# Designing a minibinder for a DUF6876 protein

Our target is a DUF6876 domain-containing protein from Arsenicibacter rosenii.

Target sequence: MTPAEKADHLTKELRRFTGTVTWFRHILFPKYLYTEGVRFLAEEAEAYWLIEMIFAFQTKPVIRNAGYFQAWDLIVHDNKTATLTCENGNCDLVFTHHLTFTDFPLPKVKMFFIHDTLLLTSEY

Starting binder: MSEEERREYRVRVWKELVKALARAIKEAGGDVEEMKRALREIFEEAKRRLDESFLRIFVQRLEAVVDLKGYKFKLRIVDGKLVIEVLPQ

Here is the predicted structure of the unmutated complex.
């Protein structure tokens, strides 16, 4: 399977997650939860680091002050760098983090962090 | 080993090393030198189980995680060893 075919397949599989019945905790950040869809993403895209970063960023004042609803967007650039952003519930950009390297297989992914739970946009 | 099996293995290795990192963070209790020692141990385990290209990815990810835990480190691989520079606040 080519990288492009893998990305298309993963994109289609992610859309199947329209809700969750099971929630998971990360050993480094036990206060927070993530959904079945986020777990699938972390396994298939080798992206537990992304979950970990979003959870760890919750200690930053600008993130804590964003409110109960956060939109997290990862954009992977052609040179394998990436930009991870957080917007609050009013679509205000409150945080930007630059990644110097990633092997993340999709050009972009968006997730919501709502009431201490990370979920795919399709699961909202 | 198939591409899928290699991916599953790398994910399993990452999870195991994250558990080791979780223990190391707790045991170090903010002590910079203990954290550096633990990171070198975790790196050596990763080196035994992952090839060179994945080691570079692993170190970048490790750096990001410990930075968010308050350790201002710059991590590099020099001659097959993890070199840790403590950055100013």
């Amino acid at each position: 399977m080519t990288p492009a075919e893998k990305a298309d397949h993963l994109t289609k599989e992610l859309r199947r997650f329209t809700g969750t019945v099971t929630w998971f905790r990360h050993i480094l950040f036990p206060k927070y939860l993530y959904t079945e869809g986020v777990r699938f993403l972390a396994e298939e895209a080798e992206a537990y680091w992304l979950i970990e970063m979003i959870f760890a960023f919750q200690t930053k004042p600008v993130i804590r002050n964003a409110g109960y609803f956060q939109a997290w967007d990862l954009i992977v650039h052609d040179n394998k760098t990436a930009t991870l952003t957080c917007e609050n519930g009013n679509c205000d950009l409150v945080f930007t983090h630059h990644l110097t390297f990633t092997d993340f297989p999709l050009p972009k992914v968006k997730m919501f962090f709502i009431h201490d739970t990370l979920l795919l946009t399709s699961e909202y | 080993m198939s591409e899928e099996e290699r991916r599953e293995y790398r994910v399993r290795v990452w999870k195991e090393l994250v558990k080791a990192l979780a223990r190391a963070i707790k045991e170090a209790g903010g002590d910079v030198e203990e954290m550096k020692r633990a990171l070198r141990e975790i790196f050596e385990e990763a080196k035994r189980r992952l090839d060179e290209s994945f080691l570079r990815i692993f170190v970048q990810r490790l750096e990001a995680v410990v930075d968010l835990k308050g350790y201002k480190f710059k991590l590099r691989i020099v001659d097959g060893k993890l070199v840790i520079e403590v950055l100013p606040q």

Every structure and binding effect described here is predicted by computation, not measured.

## V18A/A64R

We begin with two small binder residues. V18, in helix 1, rests against the target's L28, while A64, in helix 3, only grazes the target's M53. This mutant ranks far lower than the start, with no reliable binding pose. Alanine may leave a gap beside that leucine, or arginine may crowd the methionine; with both edits made together, we cannot tell.

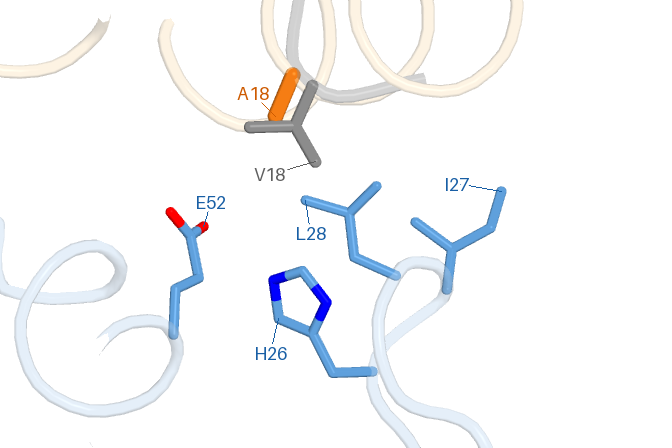
V18A near target H26, I27, L28 and E52, with the old side chain gray, the new one orange and target residues blue. Dashes in these pictures mark polar contacts in a single prediction; the text goes by what most predictions agree on, which may be fewer bonds.

## R7T/K15R/A64I

Along with A64, we now change two charges in helix 1. R7 forms a salt bridge with target E44, hydrogen bonds to the backbone of E43 and packs against E46. K15 pairs with target E43 and lies against Y48. The modelled interaction gets much weaker, and the pose becomes uncertain. Threonine cannot replace arginine's charge or reach, which is one plausible cause.

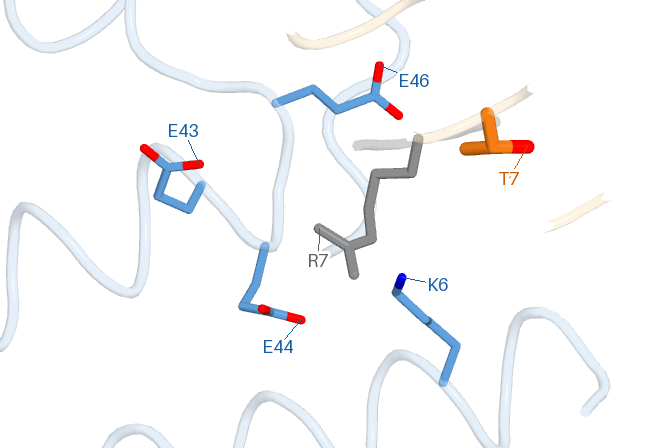
R7T beside target K6, E43, E44 and E46.

## Q60K/L68I

Over in helix 3, Q60 hydrogen bonds to target T100 and the backbone of F101, and L68 touches target A56. The mutant ranks far lower and has no dependable pose. Glutamine's amide both donates and accepts hydrogen bonds, whereas lysine only donates, so it may suit that loop poorly.

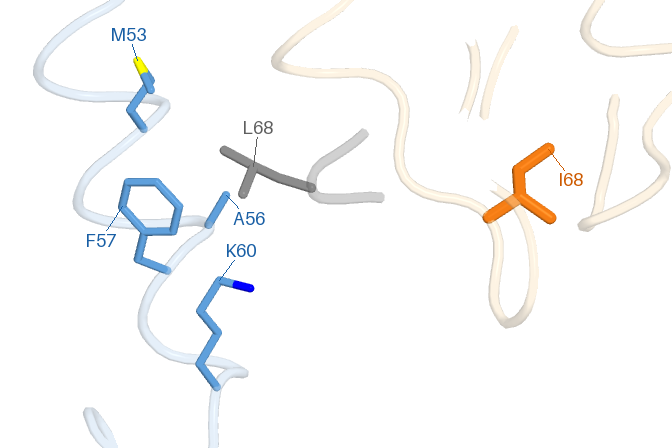
L68I with target M53, A56, F57 and K60.

## Q60K/L68R

Here the same lysine replaces the hydrogen-bonding Q60, and arginine replaces the leucine touching target A56. Again the modelled interaction is far weaker, with no convincing placement. The shared Q60K is a natural suspect, although both mutants also remove L68.

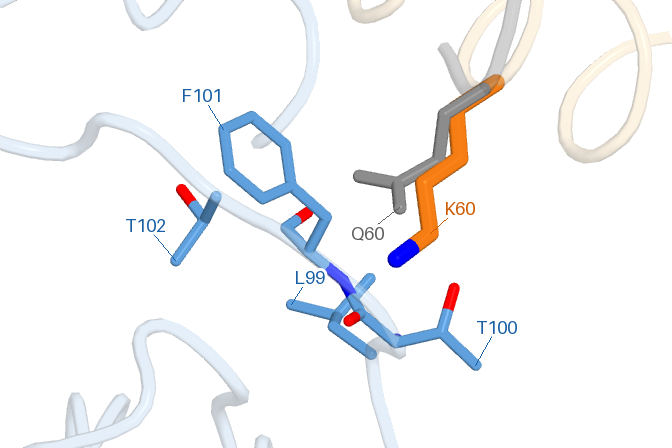
Q60K next to target L99, T100, F101 and T102.

## R10I/K15N

Back in helix 1, R10 makes a salt bridge with target E46, and K15 makes one with target E43. With both neutralized, the design ranks far lower and its pose is unresolved. The likely reason is that an acidic patch has lost two positive partners at once.

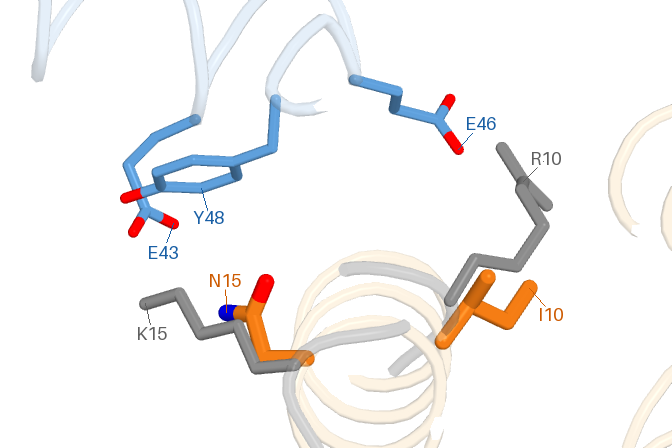
K15N and R10I facing target E43, E46 and Y48.

## R7N/K15E

These edits neutralize R7, the partner of target E44, and reverse the charge of K15, the partner of target E43. The modelled interaction weakens sharply, leaving no trustworthy pose. Two salt bridges become impossible, and the new glutamate probably faces a like charge.

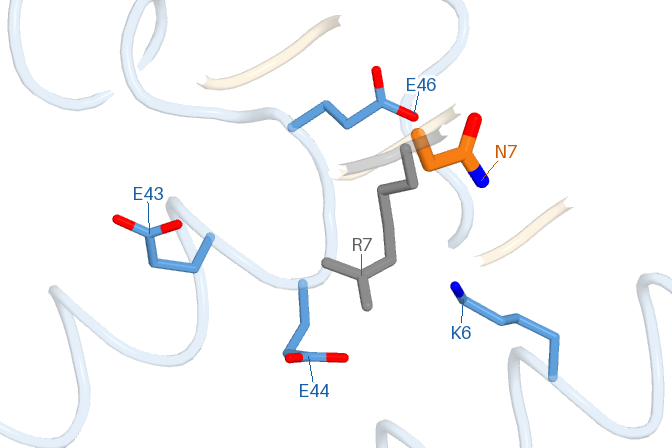
R7N among target K6, E43, E44 and E46.

## K69P/V83A

Now we move to the margins. K69, in helix 3, only brushes target L28, and V83, in the second strand, has no lasting target contact. This mutant ranks higher and becomes the current lead, so both edits carry forward.

Neither new side chain steadily touches the target. Elsewhere, binder L21 gains contact with target L28 and binder V65 with target E52, while binder L68 leaves target A56. Proline can disturb a helix, so perhaps the binder settles differently, but the contacts at the edited positions do not explain the gain.

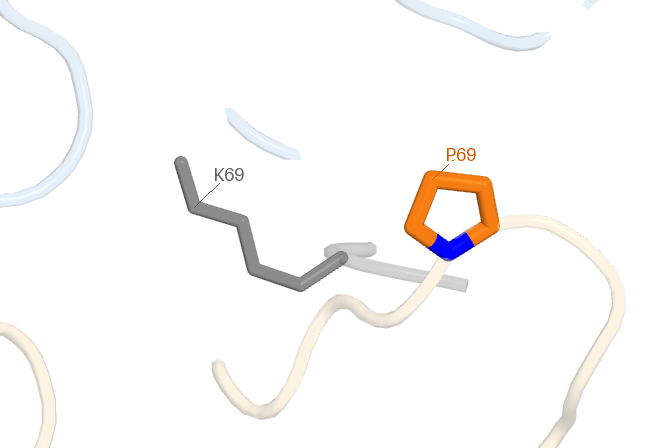
K69P, with no target residue close enough to be drawn.

## R10L/F54L/V65I

In the current lead, R10 pairs with target E46. On helix 3, F54 skims target D103 and V65 lies against target E52. Changing all three gives a far lower rank and no settled pose. Losing R10's charge could be responsible, as could the extra bulk at position 65.

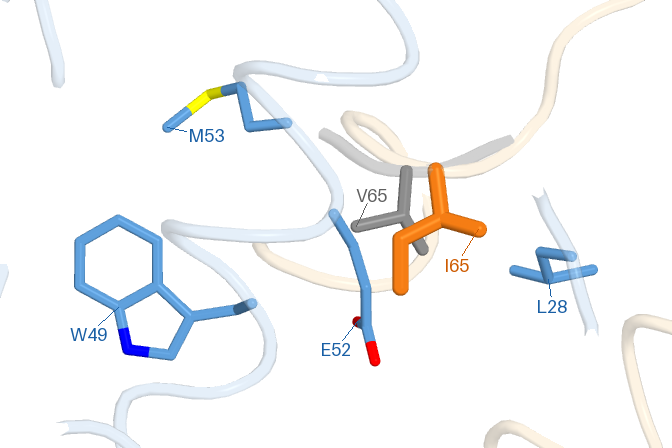
V65I near target L28, W49, E52 and M53.

## W14S/K72R

Consider W14 in helix 1: it packs against target Y48, W49 and E52, and hydrogen bonds to that glutamate. K72, in a loop, makes no consistent target contact. The modelled interaction gets far weaker, and the binder cannot be placed reliably. Suspicion falls mainly on W14S, since serine offers almost none of tryptophan's broad surface.

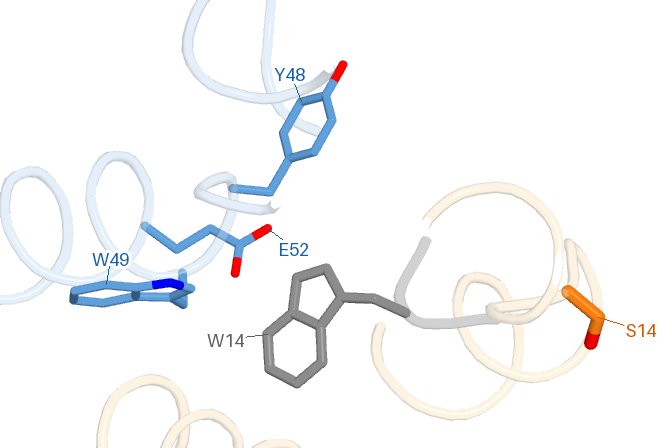
W14S opposite target Y48, W49 and E52.

## R7M/V65T

R7 engages target E43, E44 and E46, and V65 touches target E52. The mutant ranks far below the current lead, its pose in doubt. Methionine is long but cannot form a salt bridge, so length alone may be insufficient, though threonine also makes position 65 more polar.

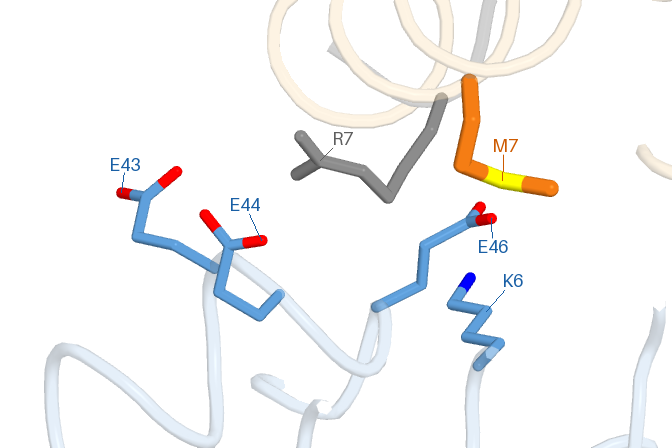
R7M alongside target K6, E43, E44 and E46.

## L21R/A64I

Both positions make hydrophobic contacts in the current lead: L21, in helix 1, with target L28, and A64 with target M53. We get a much weaker modelled interaction and no clear pose. A charge beside the target's leucine may be costly, and isoleucine may not fit where alanine does.

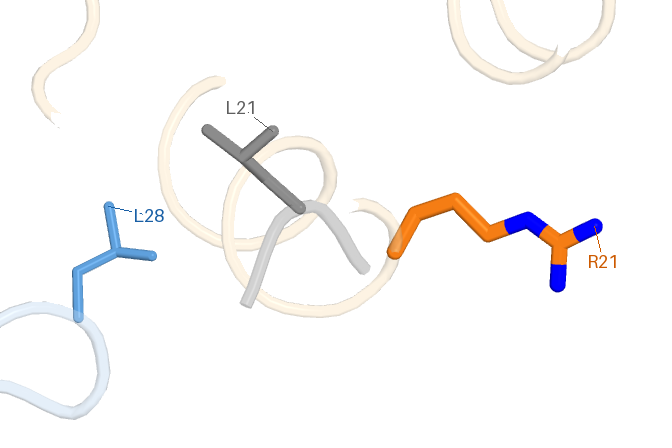
L21R beside target L28.

## R10A/Q60M/V65F

Here R10 is paired with target E46, Q60 packs on target F101 and hydrogen bonds to its backbone, and V65 meets target E52. The rank drops steeply, and no reliable pose emerges. Removing two polar anchors while adding a bulky ring offers several explanations that we cannot separate.

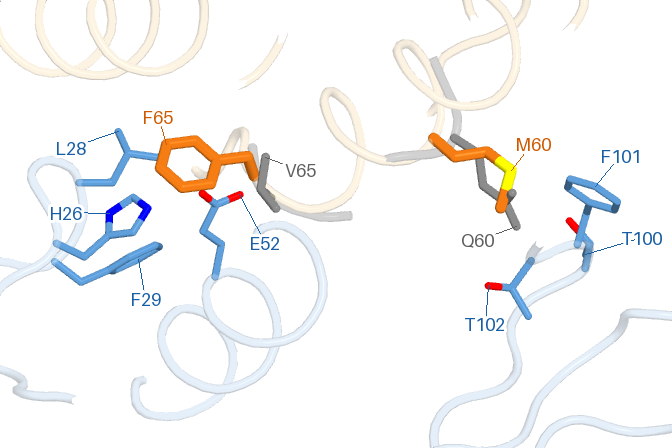
V65F and Q60M with target residues including L28, F29, E52 and F101.

## R7S/L21K/A64D

These edits reach R7's salt bridge with target E44, L21's contact with target L28 and A64's with target M53. The mutant ranks far lower, without a credible placement. It takes charge away from an acidic patch and adds charges at two hydrophobic contacts, all plausibly unfavorable.

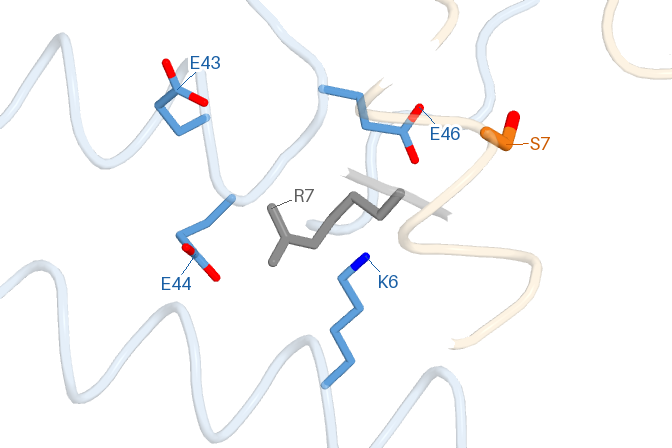
R7S near target K6, E43, E44 and E46.

## R7K/L21N

Lysine preserves the charge that R7 presents to target E44, while asparagine replaces the leucine against target L28. The modelled interaction is far weaker, and the pose is undetermined. Arginine's branched tip may make hydrogen bonds that lysine cannot match, but the loss of L21 could equally account for this.

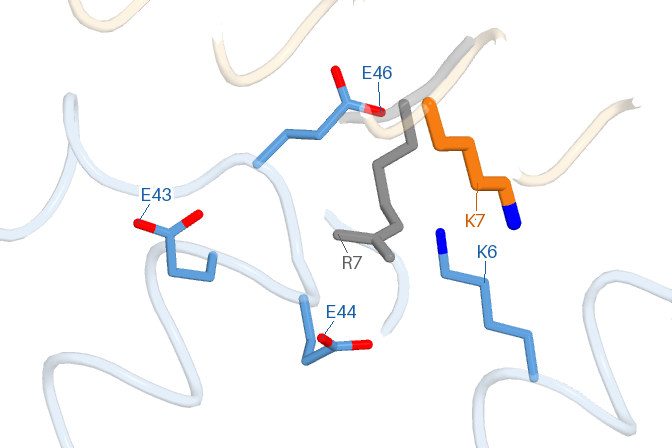
R7K facing target K6, E43, E44 and E46.

## R10L/A22P/A64V

A22, in helix 1, nestles against target I27 and L28. It changes together with R10, the partner of target E46, and A64, which touches target M53. This design ranks far lower and yields no dependable pose. Proline may distort the helix, on top of a lost charge and a larger side chain at position 64.

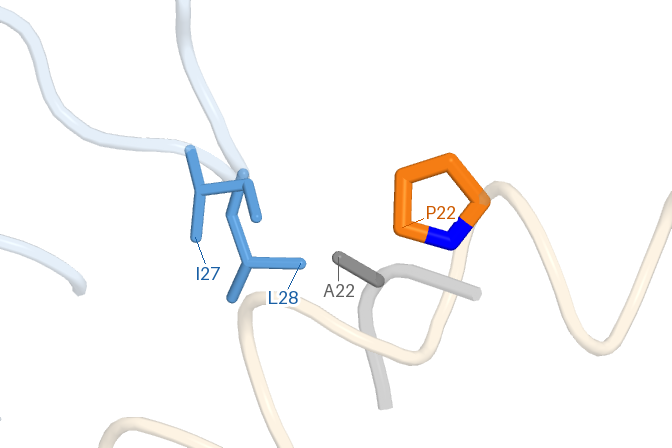
A22P against target I27 and L28.

## A22I/I57W

Next we enlarge A22, beside target I27 and L28, and I57, which packs from helix 3 against target F101 and D103. The modelled interaction gets much weaker, with no secure pose. Both sites may already be snug, leaving little room for growth.

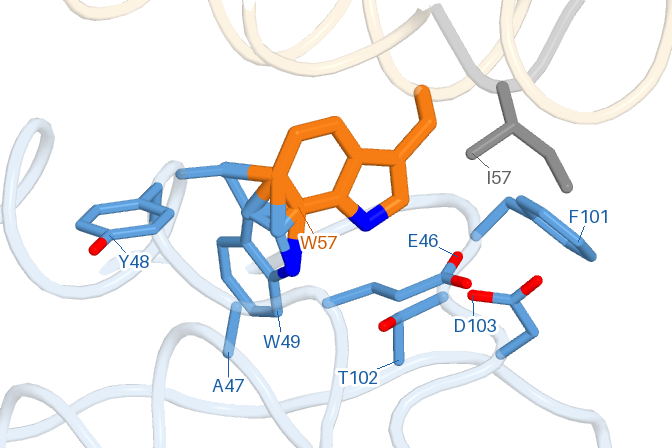
I57W among target residues including W49, F101, T102 and D103.

## K19R/F54K/L68A

K19, in helix 1, only grazes target I27, F54 only grazes target D103, and L68 has no steady target contact in the current lead. The mutant ranks far higher, and all three edits carry forward as the current lead.

K54 now packs against target E46 and D103 and forms salt bridges with both. R19 remains marginal, and A68 has no steady contact. Binder S53, I57 and Q60 gain packing against target F101, W49 and L99, respectively. Meanwhile, binder W14 stops packing on target E52, and binder R61 gives up polar contacts with target E46 and D103. A lysine between two acids is the most persuasive explanation, though no mutant isolates it.

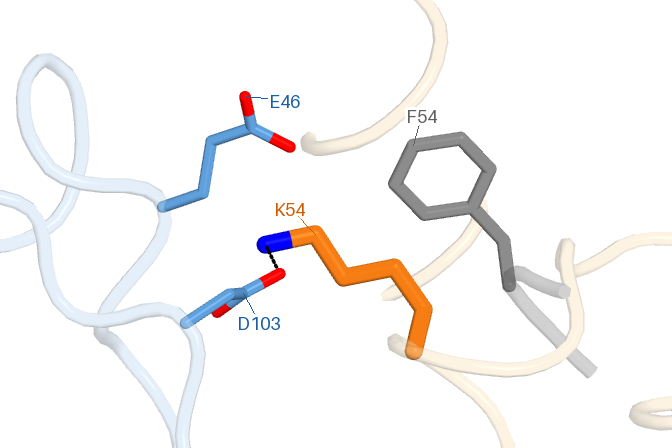
F54K with target E46 and D103.

## R61M/P69F

On helix 3, R61 packs against target W49, E52 and M53 and forms a salt bridge with E52. P69 has no lasting target contact. The modelled interaction gets stronger, so this becomes the current lead, with both edits retained.

M61 keeps the packing on target W49 and E52 without the salt bridge, and F69 reaches target F29. Binder A68 now touches target F29 and T59, and binder K15 hydrogen bonds to target Y48. Added hydrophobic contact probably outweighs the lost charge pair, though either edit could be responsible.

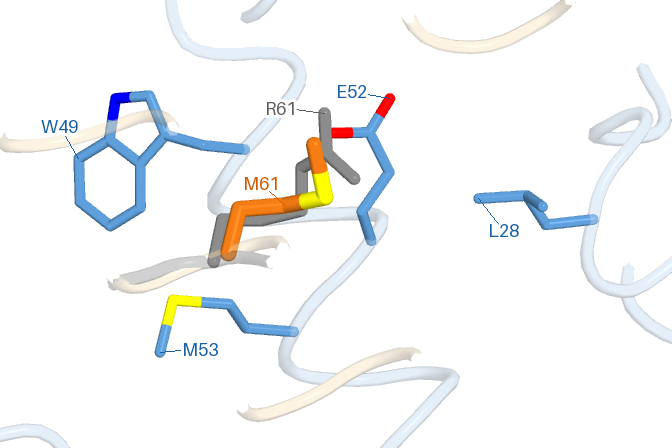
R61M near target L28, W49, E52 and M53.

## F69K/K74R

F69 lies against target F29, while K74, in the first strand, makes no regular target contact. This mutant ranks about the same, and the current lead stays. K69 still packs on target F29 and adds a hydrogen bond to the backbone of target L28; R74 has no steady contact. Lysine's long chain and polar tip may compensate for the ring, suggesting that this position need not be aromatic.

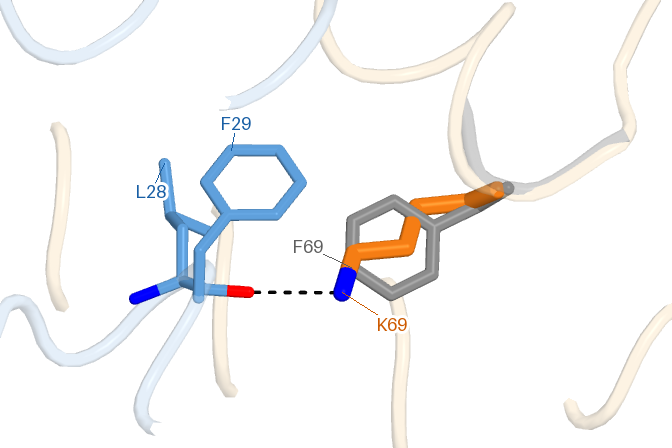
F69K beside target L28 and F29.

## What this target wants

The best design overall carries K19R/F54K/R61M/L68A/K69F/V83A. It ranks far higher than the start, with a confidently predicted interface.

Final binder: MSEEERREYRVRVWKELVRALARAIKEAGGDVEEMKRALREIFEEAKRRLDESKLRIFVQMLEAVVDAFGYKFKLRIVDGKLAIEVLPQ

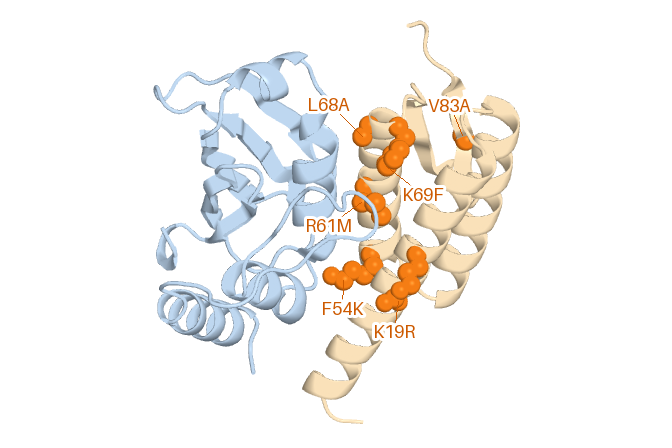
The final complex, with the target pale blue, the binder pale orange and side chains that differ from the start as orange spheres.

The predictions favor positive charges facing the target's acids: binder R7, R10 and K15 against E44, E46 and E43, and binder K54 between E46 and D103. They also favor keeping binder W14 against target W49 and E52, and binder Q60 hydrogen bonded to the backbone of target T100 and F101.

Around those anchors, the preferred side chains are hydrophobic and closely fitted. Binder V18, L21 and A22 cover the target's I27 and L28, binder I57 and M61 meet its W49, and binder V65, A68 and F69 gather around its F29. Lysine appears to serve about as well at position 69.

The predictions argue against stripping the positive charges from helix 1, shrinking W14, replacing Q60, making position 21 polar, or enlarging A22, I57 or A64. Every mutant combines edits, so these preferences remain inferences about individual positions.